The target was Ataxin-3, a deubiquitinating enzyme. Its site comprised largely hydrophobic strands flanked by helices and loops bearing many charged and polar side chains.

Target sequence: MESIFHEKQEGSLCAQHCLNNLLQGEYFSPVELSSIAHQLDEEERMRMAEGGVTSEDYRTFLQQPSGNMDDSGFFSIQVISNALKVWGLELILFNSPEYQRLRIDPINERSFICNYKEHWFTVRKLGKQWFNLNSLLTGPELISDTYLALFLAQLQQEDDQGPTDAQTKTYWRRISTTERTESPSDRP

Starting minibinder, 68 residues: RRLPFPSRWFRARQRLTAALRRAARSGDGDDGGDYLLFFPVREISEESVEDDFEALFRLMENILDRLQ

The predicted pose of the binder on its target:
């Protein structure tokens, strides 16, 4: 297996690292994502102005900070979506009617972008193996195909308040935040 | 009377911001779901003729439905 590209997050730019880890190279910078965010902000403003520049919604919109980026390094899902379009890619919510109508076994996908507690990260198939490329990790983390398939099957049961999988929640919580977990998982 | 598209967009974005903040805060200690959002990334269909903003609006609505 060739080397795997992984950007470790040193600050707050999880969307940038999410995209670069998905694309397997340093393709996006904060400058490029900010440019996409500003362009989207202007397009939103133009659409809102079509409803009338004297409208209450337009005036309120102008008074609010950008919904697409902020000074903490946050970028919106709309920015991520527009960045992916540069590469001819789109994202679809796993639990959406559009995705369900495709009748695809999701283990046959090549990549996922994930969000947990406002943190963006990438899970991607490289070669025959699945990797968690979360920028909060020090490097790629192998994910068992069996585990991922079971997780996706559980996720597909969106309306079922069935048994809580505490181990699954602990895993994704640990790798999706900077919070430390007191887990004994360092031994089998 | 149905709201025009710019107002529907604005209110959907406000609801999405509130819903994501609520989900981030309620993940621990609540009865409510602690949802991890998963987005398959796929090649864009060549048959798509959908306006970019309508596609983004639908994405926002799908996320809102998932979180609510």
């Amino acid at each position: 297996m060739e080397s795997i590209f992984h950007e470790k997050q040193e600050g707050s730019l999880c969307a940038q690292h999410c995209l670069n880890n998905l694309l397997q190279g340093e393709y996006f910078s904060p400058v490029e994502l900010s440019s996409i965010a500003h362009q989207l902000d202007e397009e939103e403003r133009m659409r809102m102005a079509e409803g009338g520049v004297t409208s209450e919604d337009y005036r309120t919109f102008l008074q609010q900070p950008s919904g697409n980026m902020d000074d903490s390094g946050f970028f919106s899902i709309q920015v991520i979506s527009n960045a992916l379009k540069v590469w001819g890619l789109e994202l679809i919510l796993f639990n959406s009617p559009e995705y369900q109508r495709l009748r695809i076994d999701p283990i046959n996908e090549r990549s996922f972008i994930c969000n947990y507690k406002e943190h963006w990260f990438t899970v991607r198939k490289l070669g025959k193996q699945w990797f968690n490329l979360n920028s909060l990790l020090t490097g790629p983390e192998l994910i068992s195909d069996t585990y991922l398939a079971l997780f996706l099957a559980q996720l597909q049961q969106e309306d079922d308040q069935g048994p809580t999988d505490a181990q699954t929640k602990t895993y994704w919580r640990r790798i999706s935040t900077t919070e430390r977990t007191e887990s004994p998982s360092d031994r089998p | 009377r149905r709201l025009p598209f710019p107002s529907r967009w604005f209110r959907a974005r406000q609801r999405l911001t509130a819903a994501l903040r609520r989900a981030a805060r309620s993940g621990d200690g609540d009865d409510g779901g602690d949802y991890l959002l998963f987005f398959p990334v796929r090649e864009i269909s060549e048959e798509s003729v959908e306006d970019d903003f309508e596609a983004l609006f639908r994405l926002m609505e799908n996320i809102l439905d998932r979180l609510q």

All structures and outcomes here were computed, and experiments might show something different. In the starting model, binder residues 37 to 42 formed a strand hydrogen-bonded to the target's backbone, while two binder helices covered neighboring surfaces. Each candidate was made from the best design so far, called the baseline, and compared with it.

## Candidate 1

The predicted grip of the Pro40Tyr, Asp51Trp variant loosened. Binder Tyr40 kept proline's contacts and also reached target Ile104 and Pro106. Binder Trp51 traded a salt bridge with target Arg47 for packing on Gln39, Leu40 and Asn82, and binder Asp52 lost its bridge to target Lys85. The lost charge pairs may have outweighed the added packing. Neither substitution was kept.

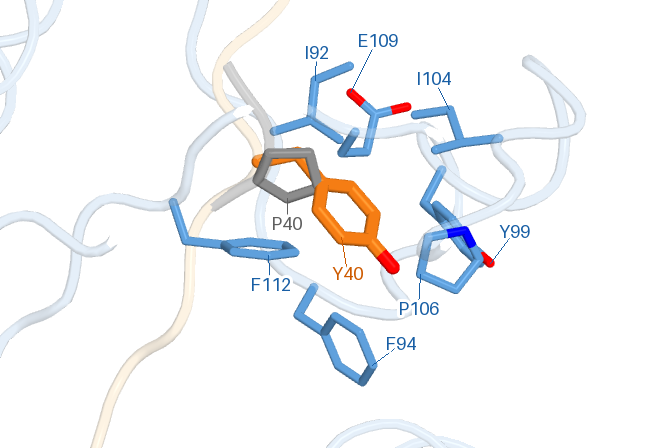
Pro40Tyr, with the old side chain gray and the new one orange, among target residues in blue, including Phe94, Ile104 and Pro106. These views use one predicted model apiece and draw its polar contacts as dashes; the text follows the consensus of the predictions, so the two can differ.

## Candidate 2

The binder with Phe10Lys, Asp34Met and Ile63Gln was a far weaker predicted hit than the baseline, and was dropped. It could not be placed reliably. Previously, binder Phe10 had rested against target Met48 and Phe61, binder Asp34 had paired with target Arg173, and binder Ile63 had touched target Ile77. Each substitution plausibly mismatched its surroundings.

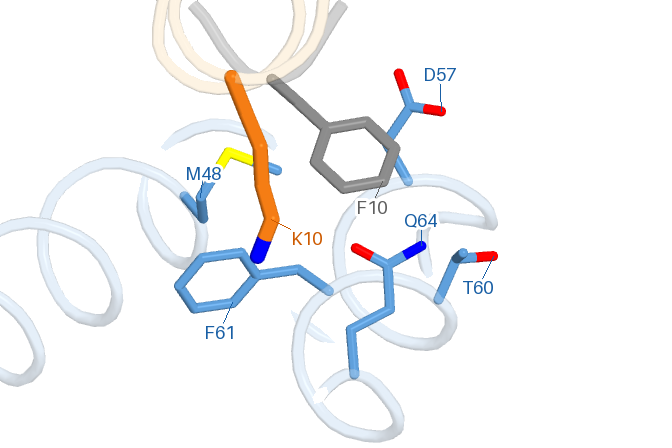
Phe10Lys, overlaid on the earlier design's pose, near target Met48, Asp57 and Phe61.

## Candidate 3

Trp9Tyr, Thr17Arg and Phe38Val together favored predicted binding. Binder Tyr9 still lay against target Glu44 and added a hydrogen bond, a natural pairing of hydroxyl and carboxylate. Binder Arg17, like threonine, had no steady partner. The smaller binder Val38 kept the backbone bond to target Phe94 and packed against it, but gave up Phe151, Leu152 and Trp172. No single substitution could be credited, and all three entered the baseline.

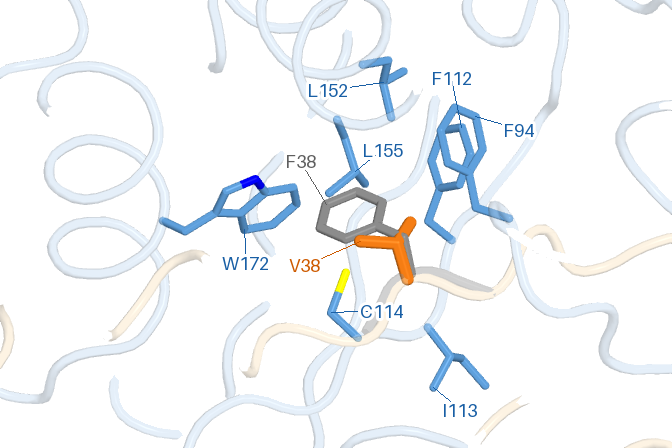
Phe38Val among target Phe94, Phe112, Cys114 and Leu155.

## Candidate 4

With Phe10Tyr, Arg21Gln and Arg42Glu, the modelled grip loosened sharply, and the baseline stood. No dependable pose emerged. Binder Arg42 had formed a salt bridge with target Glu109, so glutamate probably brought repulsion. A hydroxyl at binder position 10, near target Met48 and Phe61, may also have hurt; binder Arg21 had only grazed target Glu118.

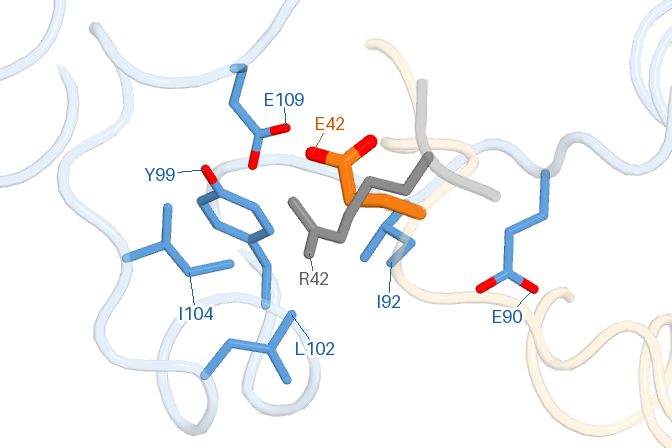
Arg42Glu, overlaid on the earlier design's pose, near target Glu90 and Glu109.

## Candidate 5

Leu37Met, Phe39Tyr and Asp52Gly gave a far weaker predicted hit and were discarded. The strand's backbone bonds survived, but binder Met37 lost packing on target Leu93 and Asn115. Binder Tyr39 lost target Ile92 and brought a hydroxyl among hydrophobic residues, possibly at a desolvation cost. Binder Gly52 gave up the salt bridge to target Lys85 and may have destabilized its helix.

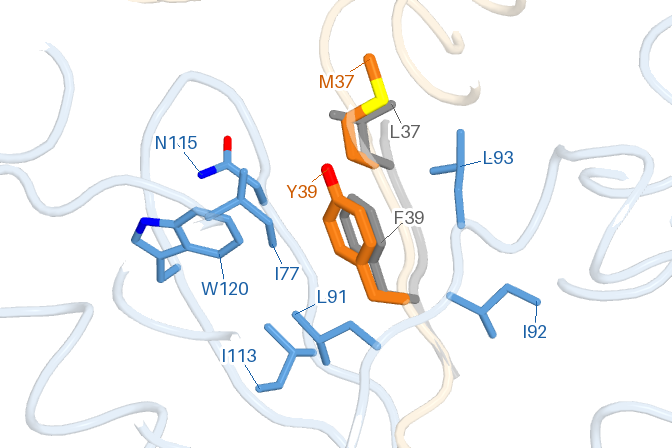
Phe39Tyr and Leu37Met with target Ile77, Leu93, Asn115 and Trp120.

## Candidate 6

Leu36Ile, Leu37Phe and Val38Phe had a neutral influence on predicted binding and were not kept. Binder Ile36 and Phe37 both reached target Asp160, and binder Phe38 recovered target Phe151, Leu152 and Trp172. The binder's helices lost some packing, which may have offset these additions.

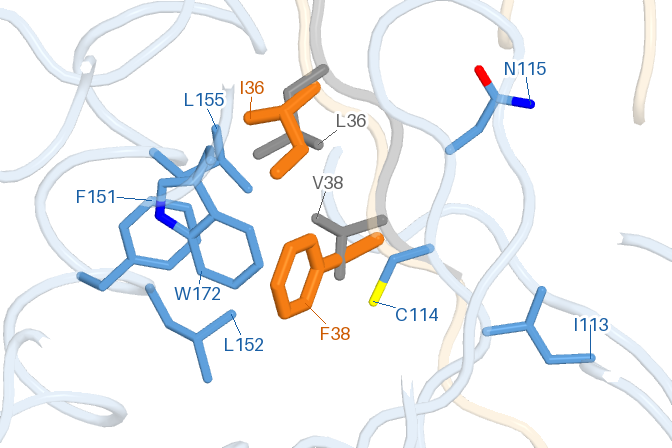
Val38Phe and Leu36Ile beside target Phe151, Leu152 and Trp172.

## Candidate 7

The computed grip of the Tyr9Trp, Arg17Thr, Tyr35Phe variant loosened, so the baseline stayed. Binder Trp9 lost the hydrogen bond to target Glu44, and binder Gln14 lost its bond to target Gln64, although binder Arg13 gained others. Binder positions 17 and 35 made little contact before or after. This suggested that Tyr9, Arg17 or both had helped candidate 3, though Tyr35Phe clouded the comparison.

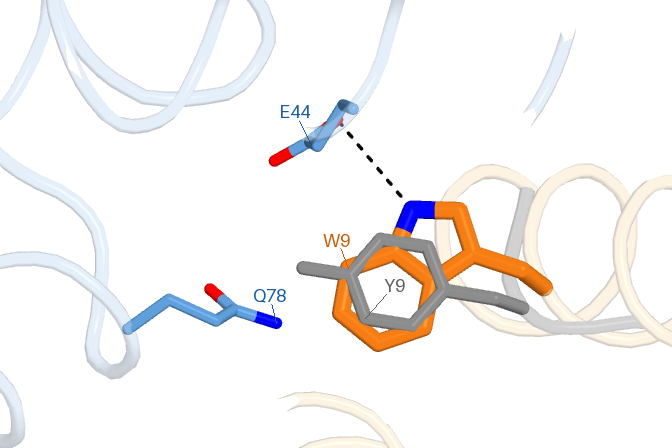
Tyr9Trp near target Glu44 and Gln78.

## Candidate 8

The binder with Asp31Asn and Gly33Leu was predicted to be a hit comparable to the baseline, which remained. Binder position 31 still only brushed target Lys169 and Arg173. Binder Leu33 reached target Phe151, which glycine had not, but this loop contact apparently added little.

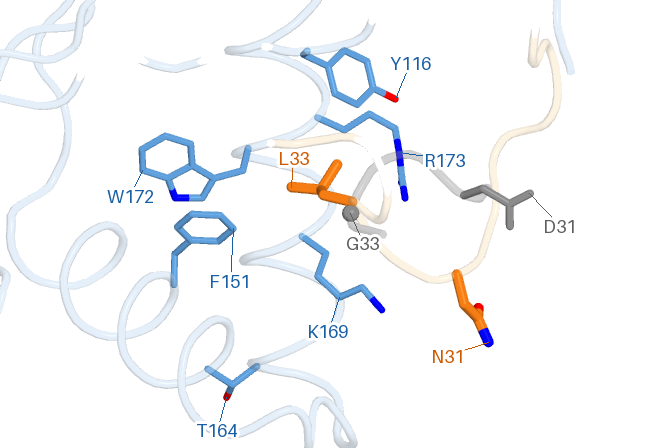
Gly33Leu and Asp31Asn near target Phe151, Lys169 and Arg173.

## Candidate 9

Gly29Tyr, Gly33His and Phe53Asn were neutral for modelled binding and were set aside. Binder Phe53 had covered target Leu40, Glu43, Glu44 and Arg47; asparagine retained only Arg47, now with a hydrogen bond. Binder Tyr29 settled against target Arg173, perhaps compensating, while binder His33 found no lasting partner.

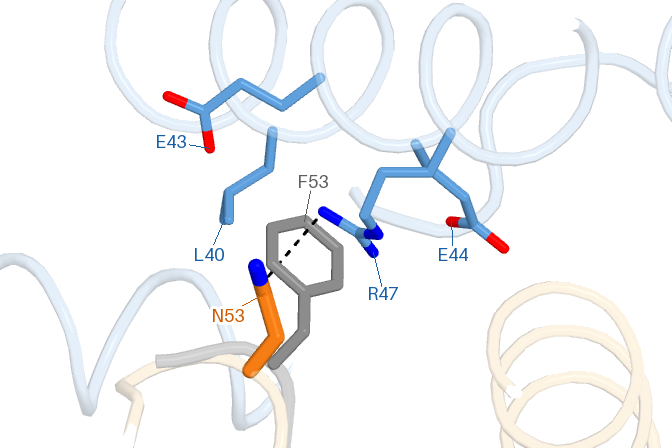
Phe53Asn beside target Leu40, Glu43, Glu44 and Arg47.

## Candidate 10

The predicted grip loosened greatly with Arg13Gln, Arg17His and Val38Tyr, and none was retained. The resulting pose was unreliable. Binder Gln13 lacked the charge that had paired with target Glu44, and the hydroxyl of binder Tyr38 may have suited the pocket at target Phe112 and Leu155 poorly. Size alone seemed unlikely, since phenylalanine had fitted. Binder Arg17 had had no steady contact to lose.

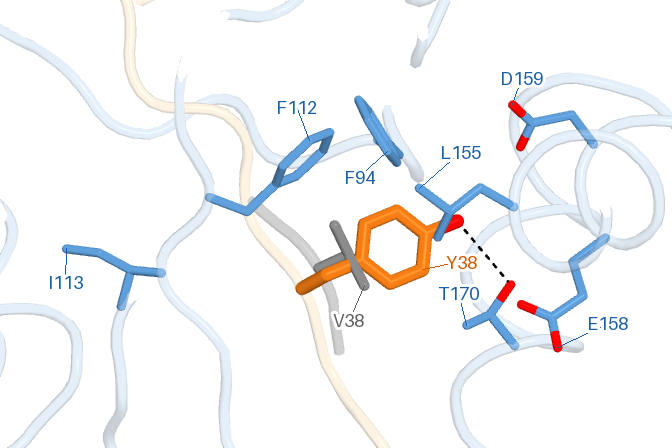
Val38Tyr with target Phe94, Phe112 and Leu155.

## Candidate 11

Arg11Glu, Asp30Asn and Arg66Pro made a weaker predicted hit and were dropped. Binder Arg11 had paired with target Asp57, and binder Arg66 with target Glu158. Both salt bridges disappeared, and proline may also have disturbed the helix end. A new backbone bond from binder Asn30 to target Arg173 apparently could not compensate.

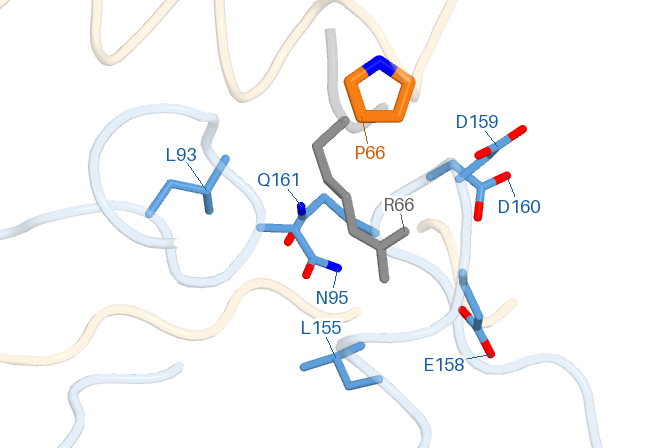
Arg66Pro near target Asn95, Glu158 and Asp160.

## Candidate 12

Phe39Leu, Leu56Val and Arg58Lys disfavored computed binding, leaving the baseline unchanged. Binder Leu39 kept target Leu91 and Leu93 but no longer packed against Ile77, Ile92, Ile113 or Trp120, suggesting an underfilled pocket. Binder Lys58 lost the salt bridge to target Glu98 despite retaining the charge, while binder Val56 still touched target Gln78.

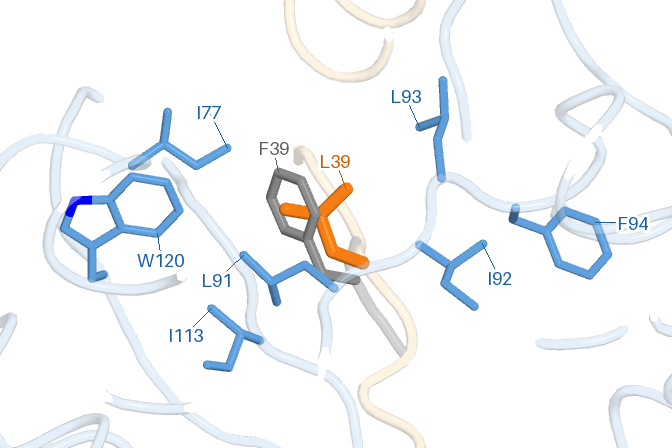
Phe39Leu among target Ile77, Leu91, Leu93 and Trp120.

## Candidate 13

The modelled grip of the Gly33Asn, Asp52Asn variant neither tightened nor loosened, and it was not adopted. Binder Asn52 replaced the salt bridge to target Lys85 with hydrogen bonds to Lys85 and Asn82, so a neutral polar group seemed sufficient. Binder Asn33 merely skimmed target Lys169.

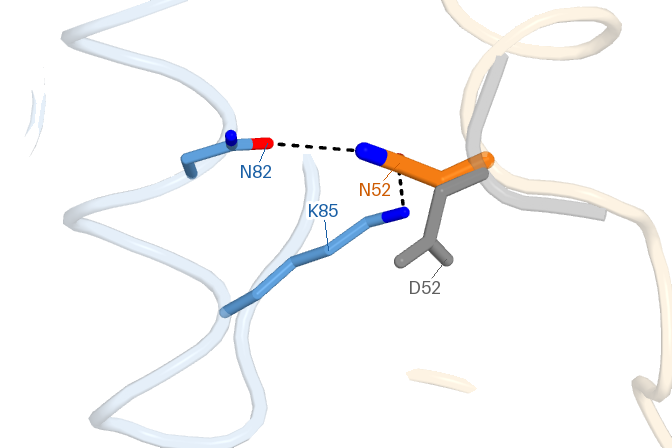
Asp52Asn beside target Asn82 and Lys85.

## Candidate 14

The binder with Gly33Ala and Val38Phe was a comparable predicted hit, so the baseline held. Binder position 33 remained unengaged, while binder Phe38 again reached target Phe151, Leu152 and Trp172. The pocket appeared to accept valine and phenylalanine about equally, which argued against Phe38Val as the main source of candidate 3's gain.

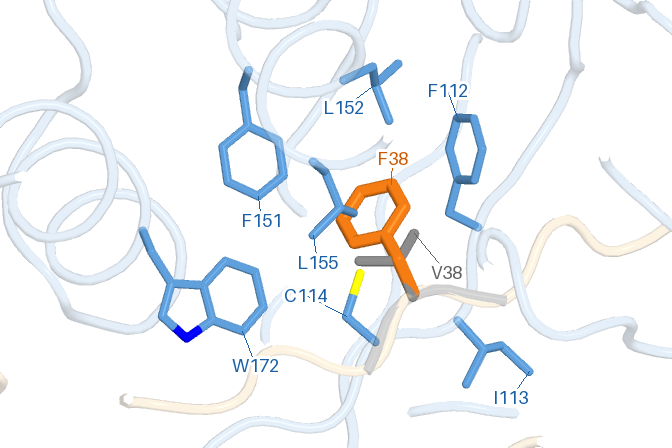
Val38Phe among target Phe112, Phe151, Leu152 and Trp172.

## Candidate 15

Leu36Met and Glu43Pro had a neutral influence on expected binding and were not carried forward. Binder Met36 kept leucine's aromatic partners and added target Cys114 and Phe121, consistent with a tolerant hydrophobic patch. Binder position 43 stayed at the margin of target Gly88, Leu89 and Glu90.

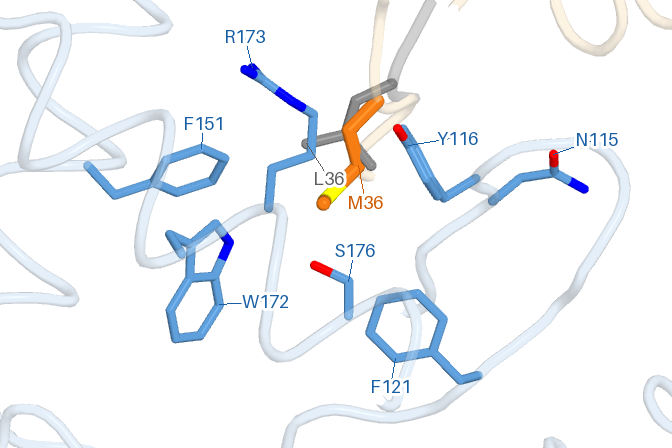
Leu36Met among target Tyr116, Phe121, Phe151 and Trp172.

## Candidate 16

The predicted grip of the Ser45Pro, Leu56Asn variant tightened. Binder Asn56 kept leucine's packing on target Gln78 and added hydrogen bonds to Ser81 and Asn82, suggesting that an amide better matched this polar helix face. Binder Pro45, like serine, hardly met target Glu90 but may have stiffened its loop. Their effects were not separated, and both joined the baseline.

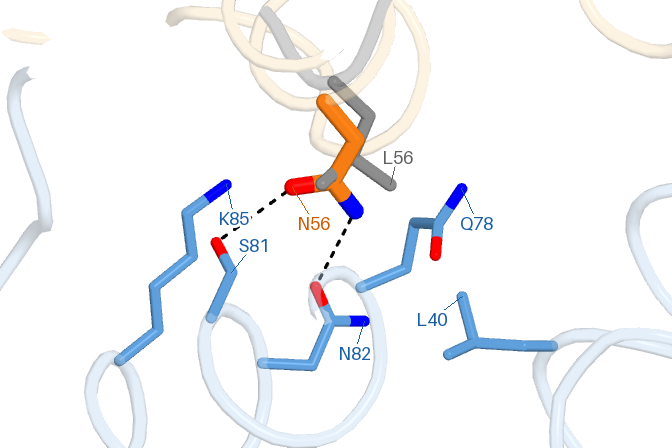
Leu56Asn beside target Gln78, Ser81 and Asn82.

## Candidate 17

Phe10Trp, Gly32Pro and Glu43Pro gave a predicted hit comparable to the new baseline and were not kept. Binder Trp10 preserved phenylalanine's packing and hydrogen-bonded to target Gln64. Binder Pro32 newly met target Arg173, while binder position 43 remained peripheral. The contacts did not explain why these additions brought no gain.

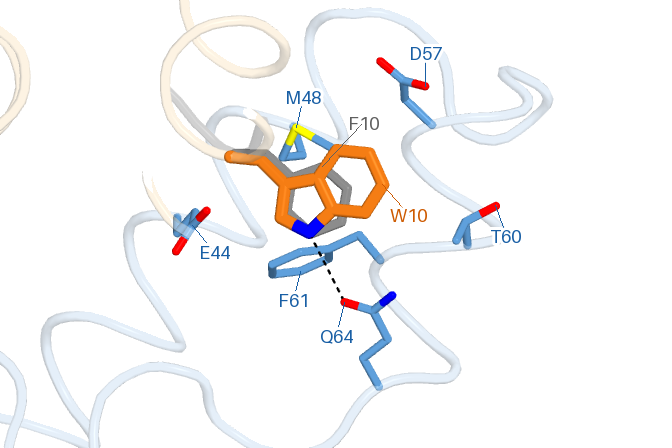
Phe10Trp near target Met48, Phe61 and Gln64.

## Final design

The best design was candidate 16, carrying Trp9Tyr, Thr17Arg, Phe38Val, Ser45Pro and Leu56Asn. Its interface was modelled with confidence, and it was predicted to bind better than the start.

Final sequence: RRLPFPSRYFRARQRLRAALRRAARSGDGDDGGDYLLVFPVREIPEESVEDDFEANFRLMENILDRLQ

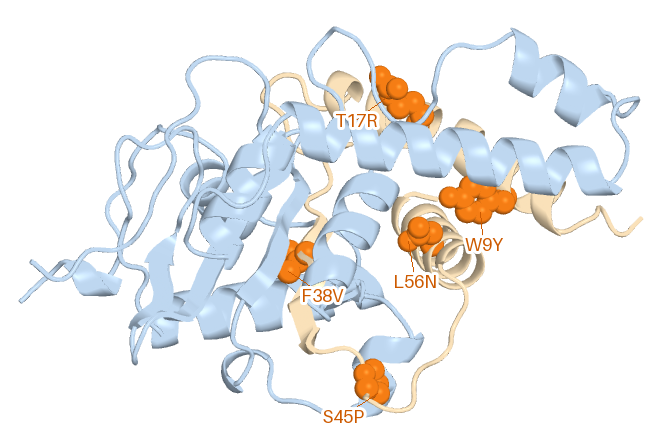
The whole final complex, with the target pale blue, the binder pale orange and side chains that differ from the start as orange spheres.

The predictions favored a binder anchored by backbone pairing along residues 37 to 42, with hydrophobic side chains at binder positions 36 to 41: leucine or a similar residue at 36, valine or phenylalanine at 38, and phenylalanine at 39. On the binder's helices, they favored tyrosine at 9 against target Glu44, phenylalanine or tryptophan at 10, aspartate or asparagine at 52 near target Lys85, and asparagine at 56 facing target Ser81 and Asn82. In the final model, binder arginines 11, 13, 17, 42, 58 and 66 paired with target Asp57, Glu44, Asp70, Glu109, Glu98 and Glu158, respectively.

The predictions argued against removing or reversing those positive charges, placing tyrosine at binder positions 10, 38 or 39, putting lysine at 10, or shrinking 39, although each warning came from combined substitutions. Extra contacts from binder loop positions 29 to 33 brought no clear predicted benefit.